Engineer: What stands out on this target, a DUF2922 domain-containing protein from Domibacillus, is a phenylalanine set in a loop beside a strand and a helix. The binder is a nanobody. Residues are counted straight along each chain as shown, not by an antibody scheme.
Target sequence: MAKTLQLQFNTSEGGSASVTIDAPLEPVNAVTVQQAMDAIIASGVFISTTGSFISANKASLIDREVTEIL
Starting nanobody: QVQLQESGGGLVQPGGSLRLSCSASGSVPLIISYGWYRQALGKQRELVANIFIDGPANYIDSVKGRFTISRDNAKNMVYLQMNSLKPEDTAVYFCNALVASRTSRRKLRQYWGQGTQVTVSS

Modelled complex:
Amino acid sequence: MAKTLQLQFNTSEGGSASVTIDAPLEPVNAVTVQQAMDAIIASGVFISTTGSFISANKASLIDREVTEIL
Amino acid sequence: QVQLQESGGGLVQPGGSLRLSCSASGSVPLIISYGWYRQALGKQRELVANIFIDGPANYIDSVKGRFTISRDNAKNMVYLQMNSLKPEDTAVYFCNALVASRTSRRKLRQYWGQGTQVTVSS
Repeated sequence: MAKTLQLQFNTSEGGSASVTIDAPLEPVNAVTVQQAMDAIIASGVFISTTGSFISANKASLIDREVTEIL
Repeated sequence: QVQLQESGGGLVQPGGSLRLSCSASGSVPLIISYGWYRQALGKQRELVANIFIDGPANYIDSVKGRFTISRDNAKNMVYLQMNSLKPEDTAVYFCNALVASRTSRRKLRQYWGQGTQVTVSS
């Protein structure tokens, strides 16, 4: 399964919102992830129901595997 | 959709220079970053350099001081100036773009070019 990079942002009205990247090339570098998040904030391209993106909260590499047991 | 086209590859002697270009065309909303990746025969594709829309650029250690990435946002172009080329720089070089669109449900999409061959040989 391809992994998903989830970027979570704090929003201006006290909420959070996420942006995803499918199949990121590995290894995922924390410095470049922070730079990507800063560029997304500065661009203003995304908005949420709780306002604009104001800061990076966390980034997670999600690797979902399903093993059928029954 | 975004289409990426590389140019500028070729055969060069050690110590020589090449300048790679990549153009982005089609429905191009916002390119958050460009990257240059390379894949040598029998190896995995590796990042060489990337550059973000707001200016920060990164390089792998083996190319620092020799390669320079730049972007022209008005023309949707990214460049890789490669100086002091060595045989170990021989690879297919791929352009990558990380693209944002409000219509993509807060998803960034990656686009890749077809690659351009760089060969550094005596």
How does the nanobody meet that phenylalanine?

Analyst: It is the target's Phe46, and the binder's CDR3 residues Ala100 and Leu108 rest against it. Structures and rankings alike are calculated here; nothing has been measured. In the model, Leu108 also covers the target's strand residues Val19 and Ile21, and its backbone hydrogen-bonds with Thr20, as does that of binder Arg106. Binder Lys107 forms a salt bridge with the target's Asp22. On the target's helix, CDR1 Ile32 meets Ile40, while CDR2 Phe52 covers Thr32, Gln35, Ala36 and Ala39.

Engineer: The first variant combines I32M, F52N and D54N, all on the helix side. How does it fare?

Analyst: Predicted binding is greatly reduced, so the start remains the running best. Ile32 met the target's Ile40, Phe52 covered the helix and Asp54 touched Ala39; the variant has no reliable modelled placement to replace those contacts. Polar Asn52 probably suits the helix's alanines less well than an aromatic ring, but the three mutations can't be separated.

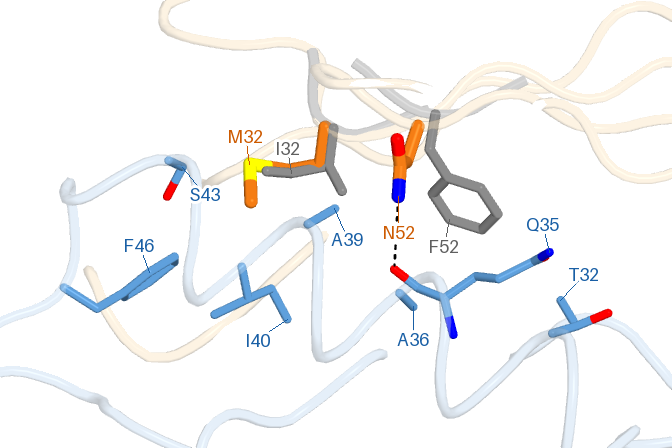
Close-up of F52N and I32M near the target's Gln35, Ala36, Ala39 and Ile40, with the old side chains gray, the new ones orange and the target's residues blue. Here and below, any dashes link polar atoms that lie close in one sampled model; the text counts only contacts that most of the models share.

Engineer: Next, D54Y in CDR2 with R106I and K107H in CDR3?

Analyst: It ranks lower, and none of the three is kept. Tyr54 leaves the target's Ala39 for Ala42 and Ser43. Ile106 touches Val19 and Phe46 but loses Arg106's backbone hydrogen bond with Thr20, and His107 lacks the salt bridge to Asp22. The lost backbone bond may be part of the cost.

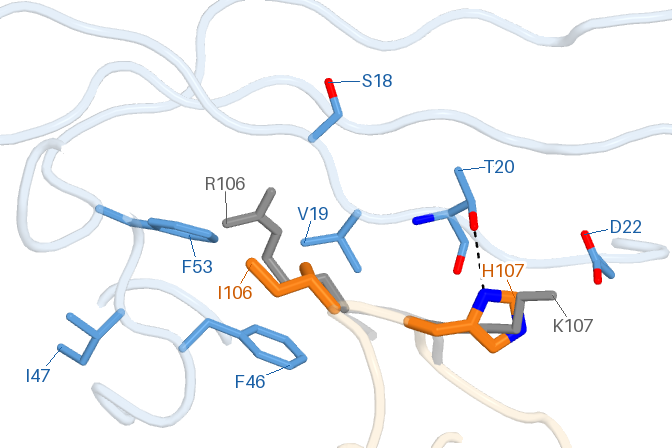
Close-up of R106I and K107H beside the target's Val19, Thr20, Asp22 and Phe46.

Engineer: What about N58Y in CDR2, with S101M and L108K in CDR3?

Analyst: This variant is predicted to bind far worse, and the running best stands. Asn58 hydrogen-bonded to the target's Gln35, Ser101 only grazed Phe46, and Leu108 sat among Val19, Ile21 and Phe46. No trustworthy pose emerges with the replacements. A likely contributor is Lys108, which brings a positive charge to a greasy patch.

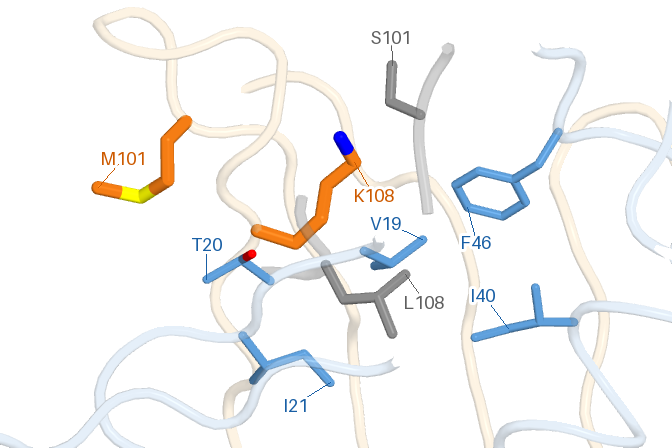
Close-up of L108K and S101M near the target's Val19, Ile21 and Phe46.

Engineer: And a gentler change at that position: L108I, together with I32V and D54R?

Analyst: The combination is predicted to be severely damaging, so it is dropped. Yet Ile108 keeps all of Leu108's contacts and adds the target's Ile40. The losses lie elsewhere: Val32 merely skims Ile40, and binder Leu98 no longer touches Ile21. Arg54 moves from Ala39 to Ala42. Valine is smaller than isoleucine, which may explain the weaker contact at 32.

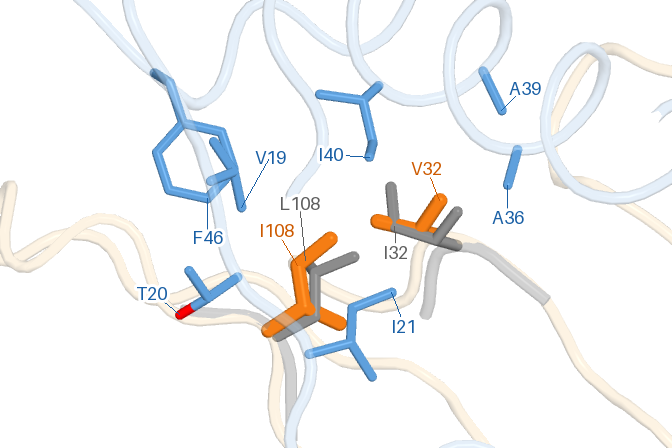
Close-up of L108I and I32V around the target's Val19, Ile21, Ile40 and Phe46.

Engineer: Suppose an aromatic goes in at 106: R106F, with F52H and P56T in CDR2?

Analyst: Predicted binding is again greatly reduced, and the start stays in place. Phe106 does gain ground, reaching the target's Phe46, Ile47 and Ser48 besides Val19, with the Thr20 backbone bond intact. Meanwhile His52 loses Thr32, Thr56 has only a faint contact with Gln35 where Pro56 sat firmly, and unchanged Ile32 comes off Ile40. Histidine is more polar than phenylalanine, a possible handicap on the helix.

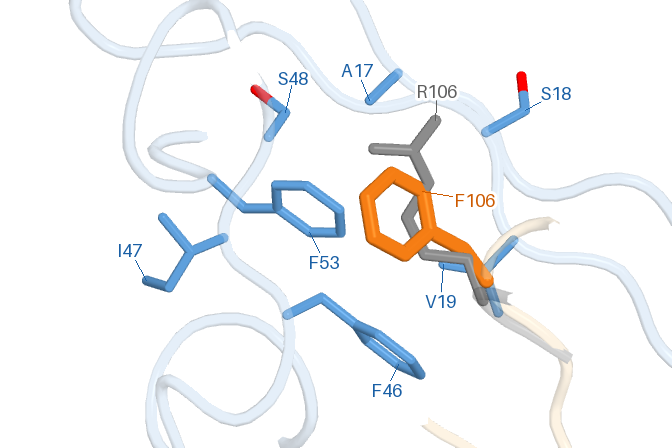
Close-up of R106F near the target's Val19, Phe46, Ile47 and Ser48.

Engineer: P56F, L98F and L108R come next. What do they do?

Analyst: The variant ranks far lower, leaving the running best alone. Pro56 had touched the target's Gln35, Leu98 had met Ile21, and Leu108 had filled the space by Val19, Ile21 and Phe46. The model finds no dependable arrangement for their replacements. As with lysine, a charged arginine at 108 is probably a poor match for these greasy neighbors.

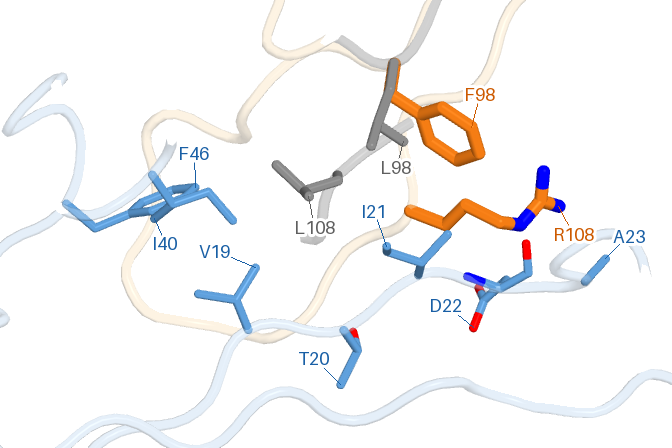
Close-up of L108R and L98F, with the variant laid onto the earlier design's pose, near the target's Val19, Ile21 and Phe46.

Engineer: Then I32P in CDR1, with L98Y and S101L in CDR3?

Analyst: These are predicted to be highly damaging together, and none is carried forward. Ile32 and Leu98 had met the target's Ile40 and Ile21, and Ser101 had lightly brushed Phe46. With no secure pose for the variant, the contacts can't show which mutation matters most.

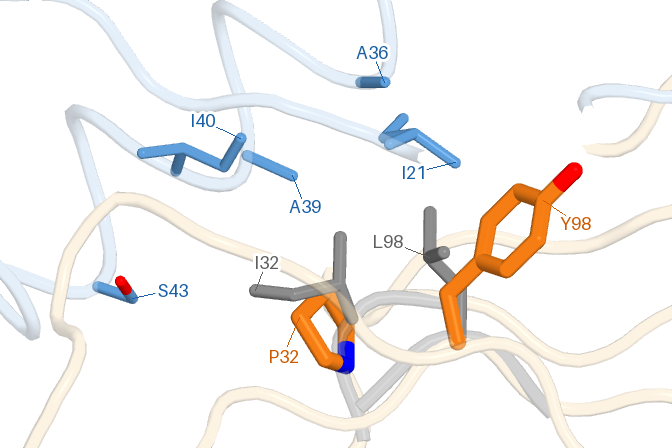
Close-up of I32P and L98Y, with the variant laid onto the earlier design's pose, near the target's Ile21, Ala39 and Ile40.

Engineer: Three CDR3 mutations now: R106Y, K107S and Q110N?

Analyst: Predicted binding is improved, and all three mutations enter the running best. Tyr106 touches the target's Val19, Phe46, Ile47 and Phe53, its side chain hydrogen-bonds to the backbone of Ile47, and its own backbone keeps the bond with Thr20. Ser107 gives up the salt bridge to Asp22, and Asn110 trades hydrogen bonds to the backbone of Asp22 and Ala23 for contact with Leu25. Tyrosine's mix of aromatic ring and polar hydroxyl plausibly helps, though the gain belongs to the set.

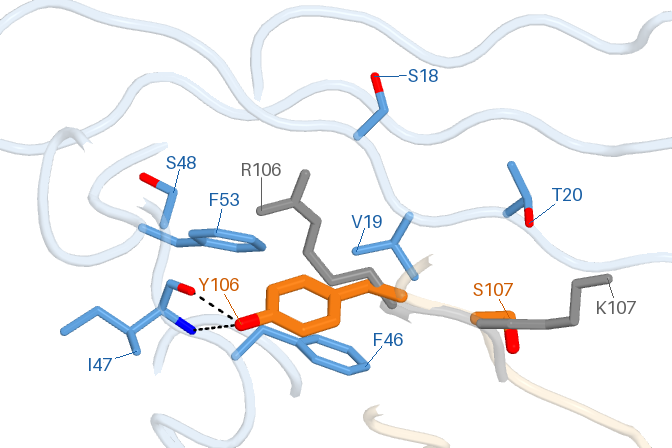
Close-up of R106Y and K107S near the target's Val19, Thr20, Phe46, Ile47 and Phe53.

Engineer: On that new background, how do F52L, R102G and S107R do?

Analyst: Much worse, by prediction, so the running best is unchanged. Arg107 forms a salt bridge with the target's Asp22, but that doesn't rescue the variant. Leu52 keeps only Ala39 of the three helix residues Phe52 touched, and Gly102 loses Arg102's contacts with Val45 and Phe46. Leucine's smaller, non-aromatic side chain probably covers less of the helix.

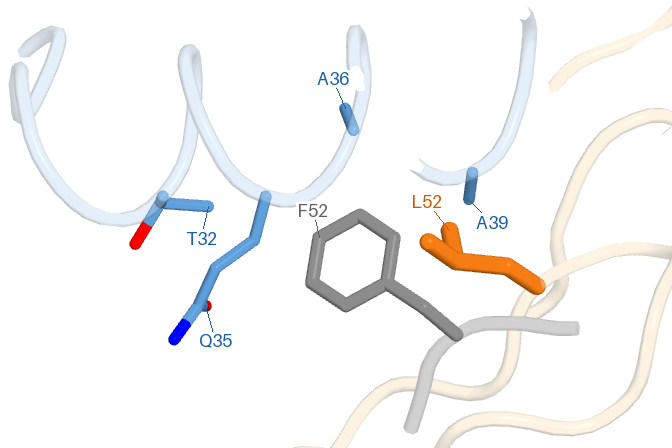
Close-up of F52L near the target's Gln35, Ala36 and Ala39.

Engineer: What if the mutations are D54Q, R102D and S107N?

Analyst: The variant ranks lower and is set aside. Gln54 touches the target's Ala42 as well as Ala39, and Asn107 gains hydrogen bonds to Thr20, both side chain and backbone. Against that, Asp102 only skims Phe46 and loses Arg102's hydrogen bond to the backbone of Val45, probably because aspartate is shorter. New polar bonds evidently don't guarantee a better ranking.

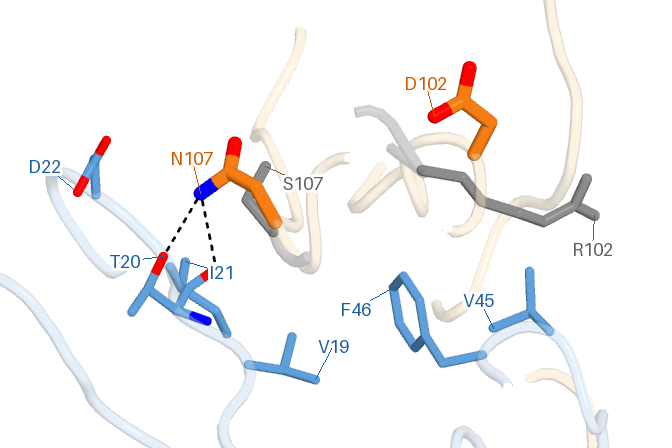
Close-up of S107N and R102D near the target's Thr20, Val45 and Phe46.

Engineer: L30V and S33E in CDR1, plus D54N in CDR2?

Analyst: This one is predicted to be advantageous, and all three mutations are carried forward. Val30 still meets the target's Val45, and residue 33 has no steady target contact before or after. Asn54 keeps Ala39 and adds Ala42. Nearby, binder Ile53 now touches Ala39, and Tyr106 extends to Ala17 and Ser18. Neutral asparagine may sit more easily by the alanines than charged aspartate, but the variant doesn't isolate it.

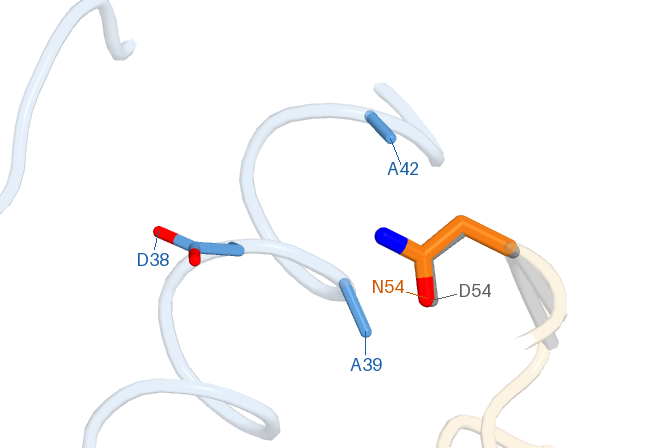
Close-up of D54N near the target's Asp38, Ala39 and Ala42.

Engineer: Now three swaps between similar greasy residues: V30L, I32L and I53L?

Analyst: Predicted binding is reduced, so the running best keeps its valine and isoleucines. Leu30 still meets the target's Val45, and Leu32 even adds Ala39 to Ile40. Leu53, however, loses Ile53's contact with Ala39 and has only a trace of contact with Ser43. Leucine and isoleucine are equally greasy, so side-chain shape is a likelier factor than polarity.

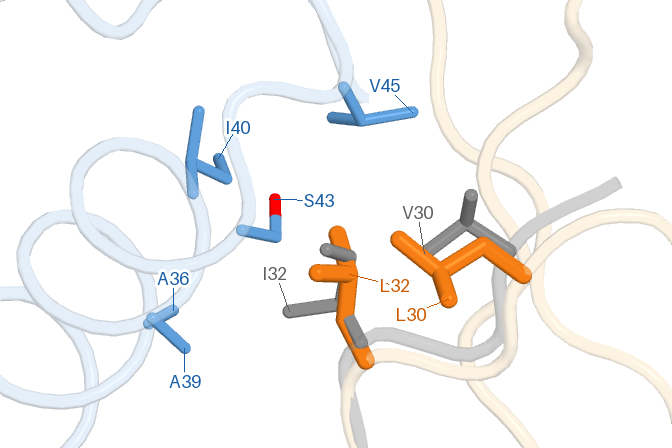
Close-up of I32L and V30L near the target's Ala39, Ile40 and Val45.

Engineer: Do I32L and I53L fare differently with P29D instead?

Analyst: No, the variant still ranks lower than the running best. Residue 29 has no steady target contact either way. Leu32 again touches the target's Ala39 and Ile40, while Leu53 holds Ser43 but loses Ala39. The shared leucine pair is suspect, perhaps again for its shape, though neither leucine is tested alone.

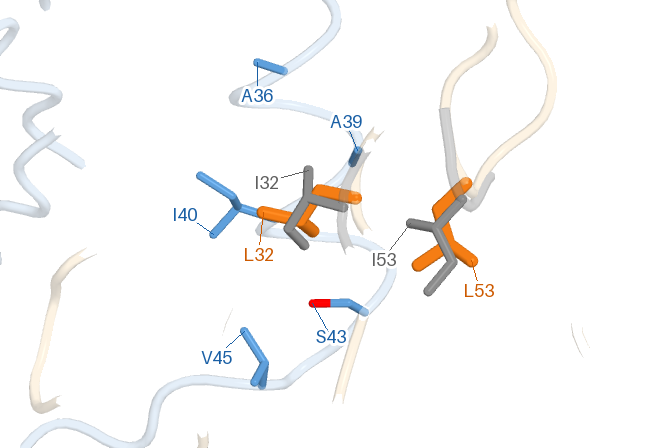
Close-up of I32L and I53L near the target's Ala39, Ile40 and Ser43.

Engineer: How about F52W, A100V and Y106T?

Analyst: It is predicted to bind worse, and nothing is kept. Trp52 actually gains the target's Thr32 and a hydrogen bond to Gln35. Val100 holds Phe46 but loses Val45. Thr106 retains only the backbone bond with Thr20, giving up every side-chain contact Tyr106 made. Threonine is small and has no ring, so that loss is a plausible cause.

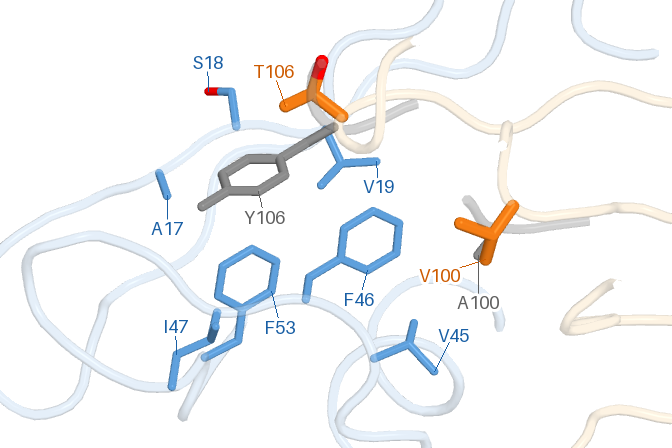
Close-up of Y106T and A100V near the target's Val19, Val45, Phe46 and Phe53.

Engineer: And I32S, L98F and R102N?

Analyst: Predicted binding falls sharply, and the running best holds. Ile32 and Leu98 had met the target's Ile40 and Ile21; Arg102 had no steady contact left to lose. The variant yields no convincing pose. Small, polar Ser32 is probably a weak partner for Ile40, but its share of the damage is unknown.

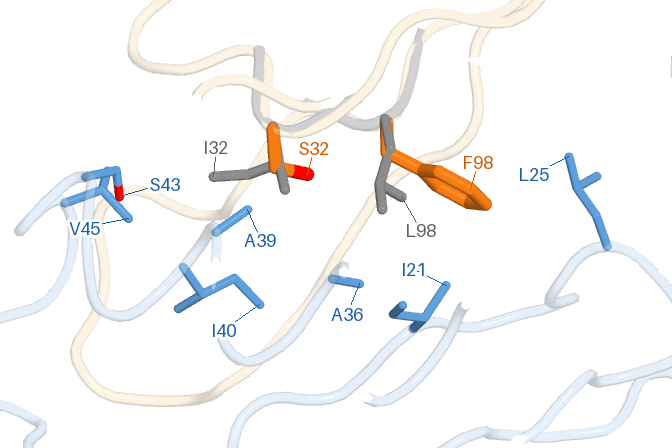
Close-up of I32S and L98F, with the variant laid onto the earlier design's pose, near the target's Ile21, Ala39 and Ile40.

Engineer: Something larger at 32, then: I32Y, with F52M and R102V?

Analyst: The variant ranks far lower and is rejected. The whole modelled pose shifts: Tyr32 leaves the target's Ile40 for Val45 and Phe46, and Met52 has just a slight touch on Ala39 and Ser43. Binder Val30, Tyr37 and Ile53 lose contacts too. Tyrosine's greater bulk may not fit where isoleucine sat.

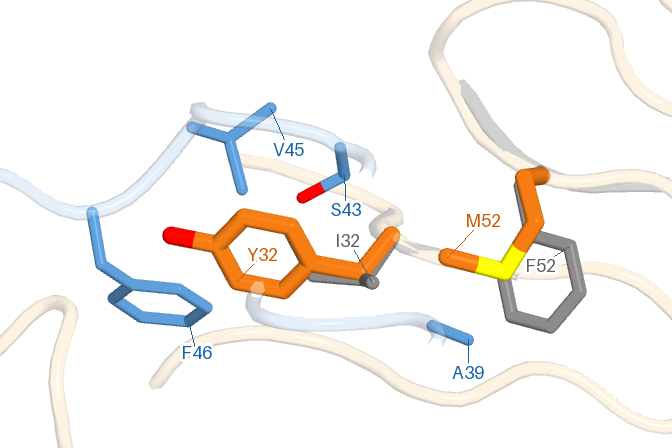
Close-up of I32Y and F52M, with the old binder laid onto the new pose, near the target's Ala39, Val45 and Phe46.

Engineer: What do N58P, L98N and Y106N do?

Analyst: Together they are predicted to be very damaging, so the running best stays. Pro58 loses the hydrogen bond to the target's Gln35, and Asn98 has no steady contact where Leu98 met Ile21. Asn106 keeps Val19, Phe46 and the Thr20 backbone bond, but not the wider contacts of Tyr106. Proline's side chain can't hydrogen-bond, which fits the loss at 58.

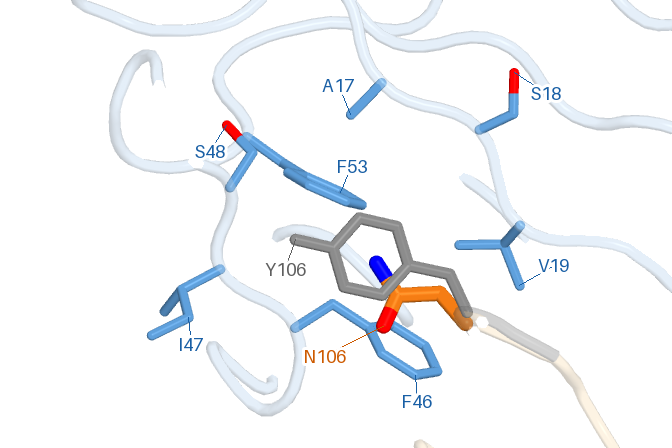
Close-up of Y106N near the target's Ala17, Val19, Phe46, Ile47 and Phe53.

Engineer: Where does that leave the design?

Analyst: The overall best is the running best with L30V, S33E, D54N, R106Y, K107S and Q110N. It ranks higher than the start, with a confident modelled interface.
Final nanobody: QVQLQESGGGLVQPGGSLRLSCSASGSVPVIIEYGWYRQALGKQRELVANIFINGPANYIDSVKGRFTISRDNAKNMVYLQMNSLKPEDTAVYFCNALVASRTSRYSLRNYWGQGTQVTVSS

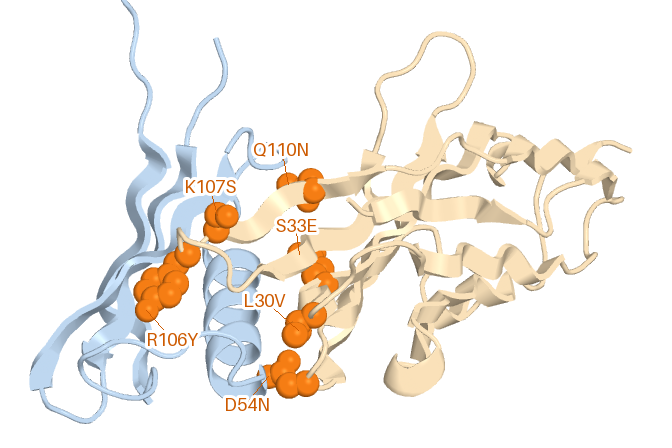
The whole final complex, with the target pale blue, the binder pale orange and the side chains that differ from the start shown as orange spheres.

Engineer: So what does this target want from a binder?

Analyst: The predictions favor greasy side chains over a mostly greasy site, with a few well-placed polar bonds. At 52, they favor a broad aromatic against the target's helix: Asn, His, Leu and Met all appear in much weaker variants, and Trp's extra contacts don't lift its own. At 32, Ile suits Ile40, and no replacement ranks higher. Ile53 and Leu98 also look worth keeping, against Ala39 and Ser43, and against Ile21.

At 108, keep Leu and avoid positive charge; even Ile, with good contacts, sits in a losing set. At 106, Tyr joins Phe46 and its neighbors to a hydrogen bond with Ile47's backbone, while Ile, Phe, Thr and Asn all come in losing sets. Asn58 should stay for Gln35. A small neutral Asn at 54 looks suitable, and a salt bridge to Asp22 looks dispensable. Because mutations always came in groups, these are leanings, not proof for any single residue.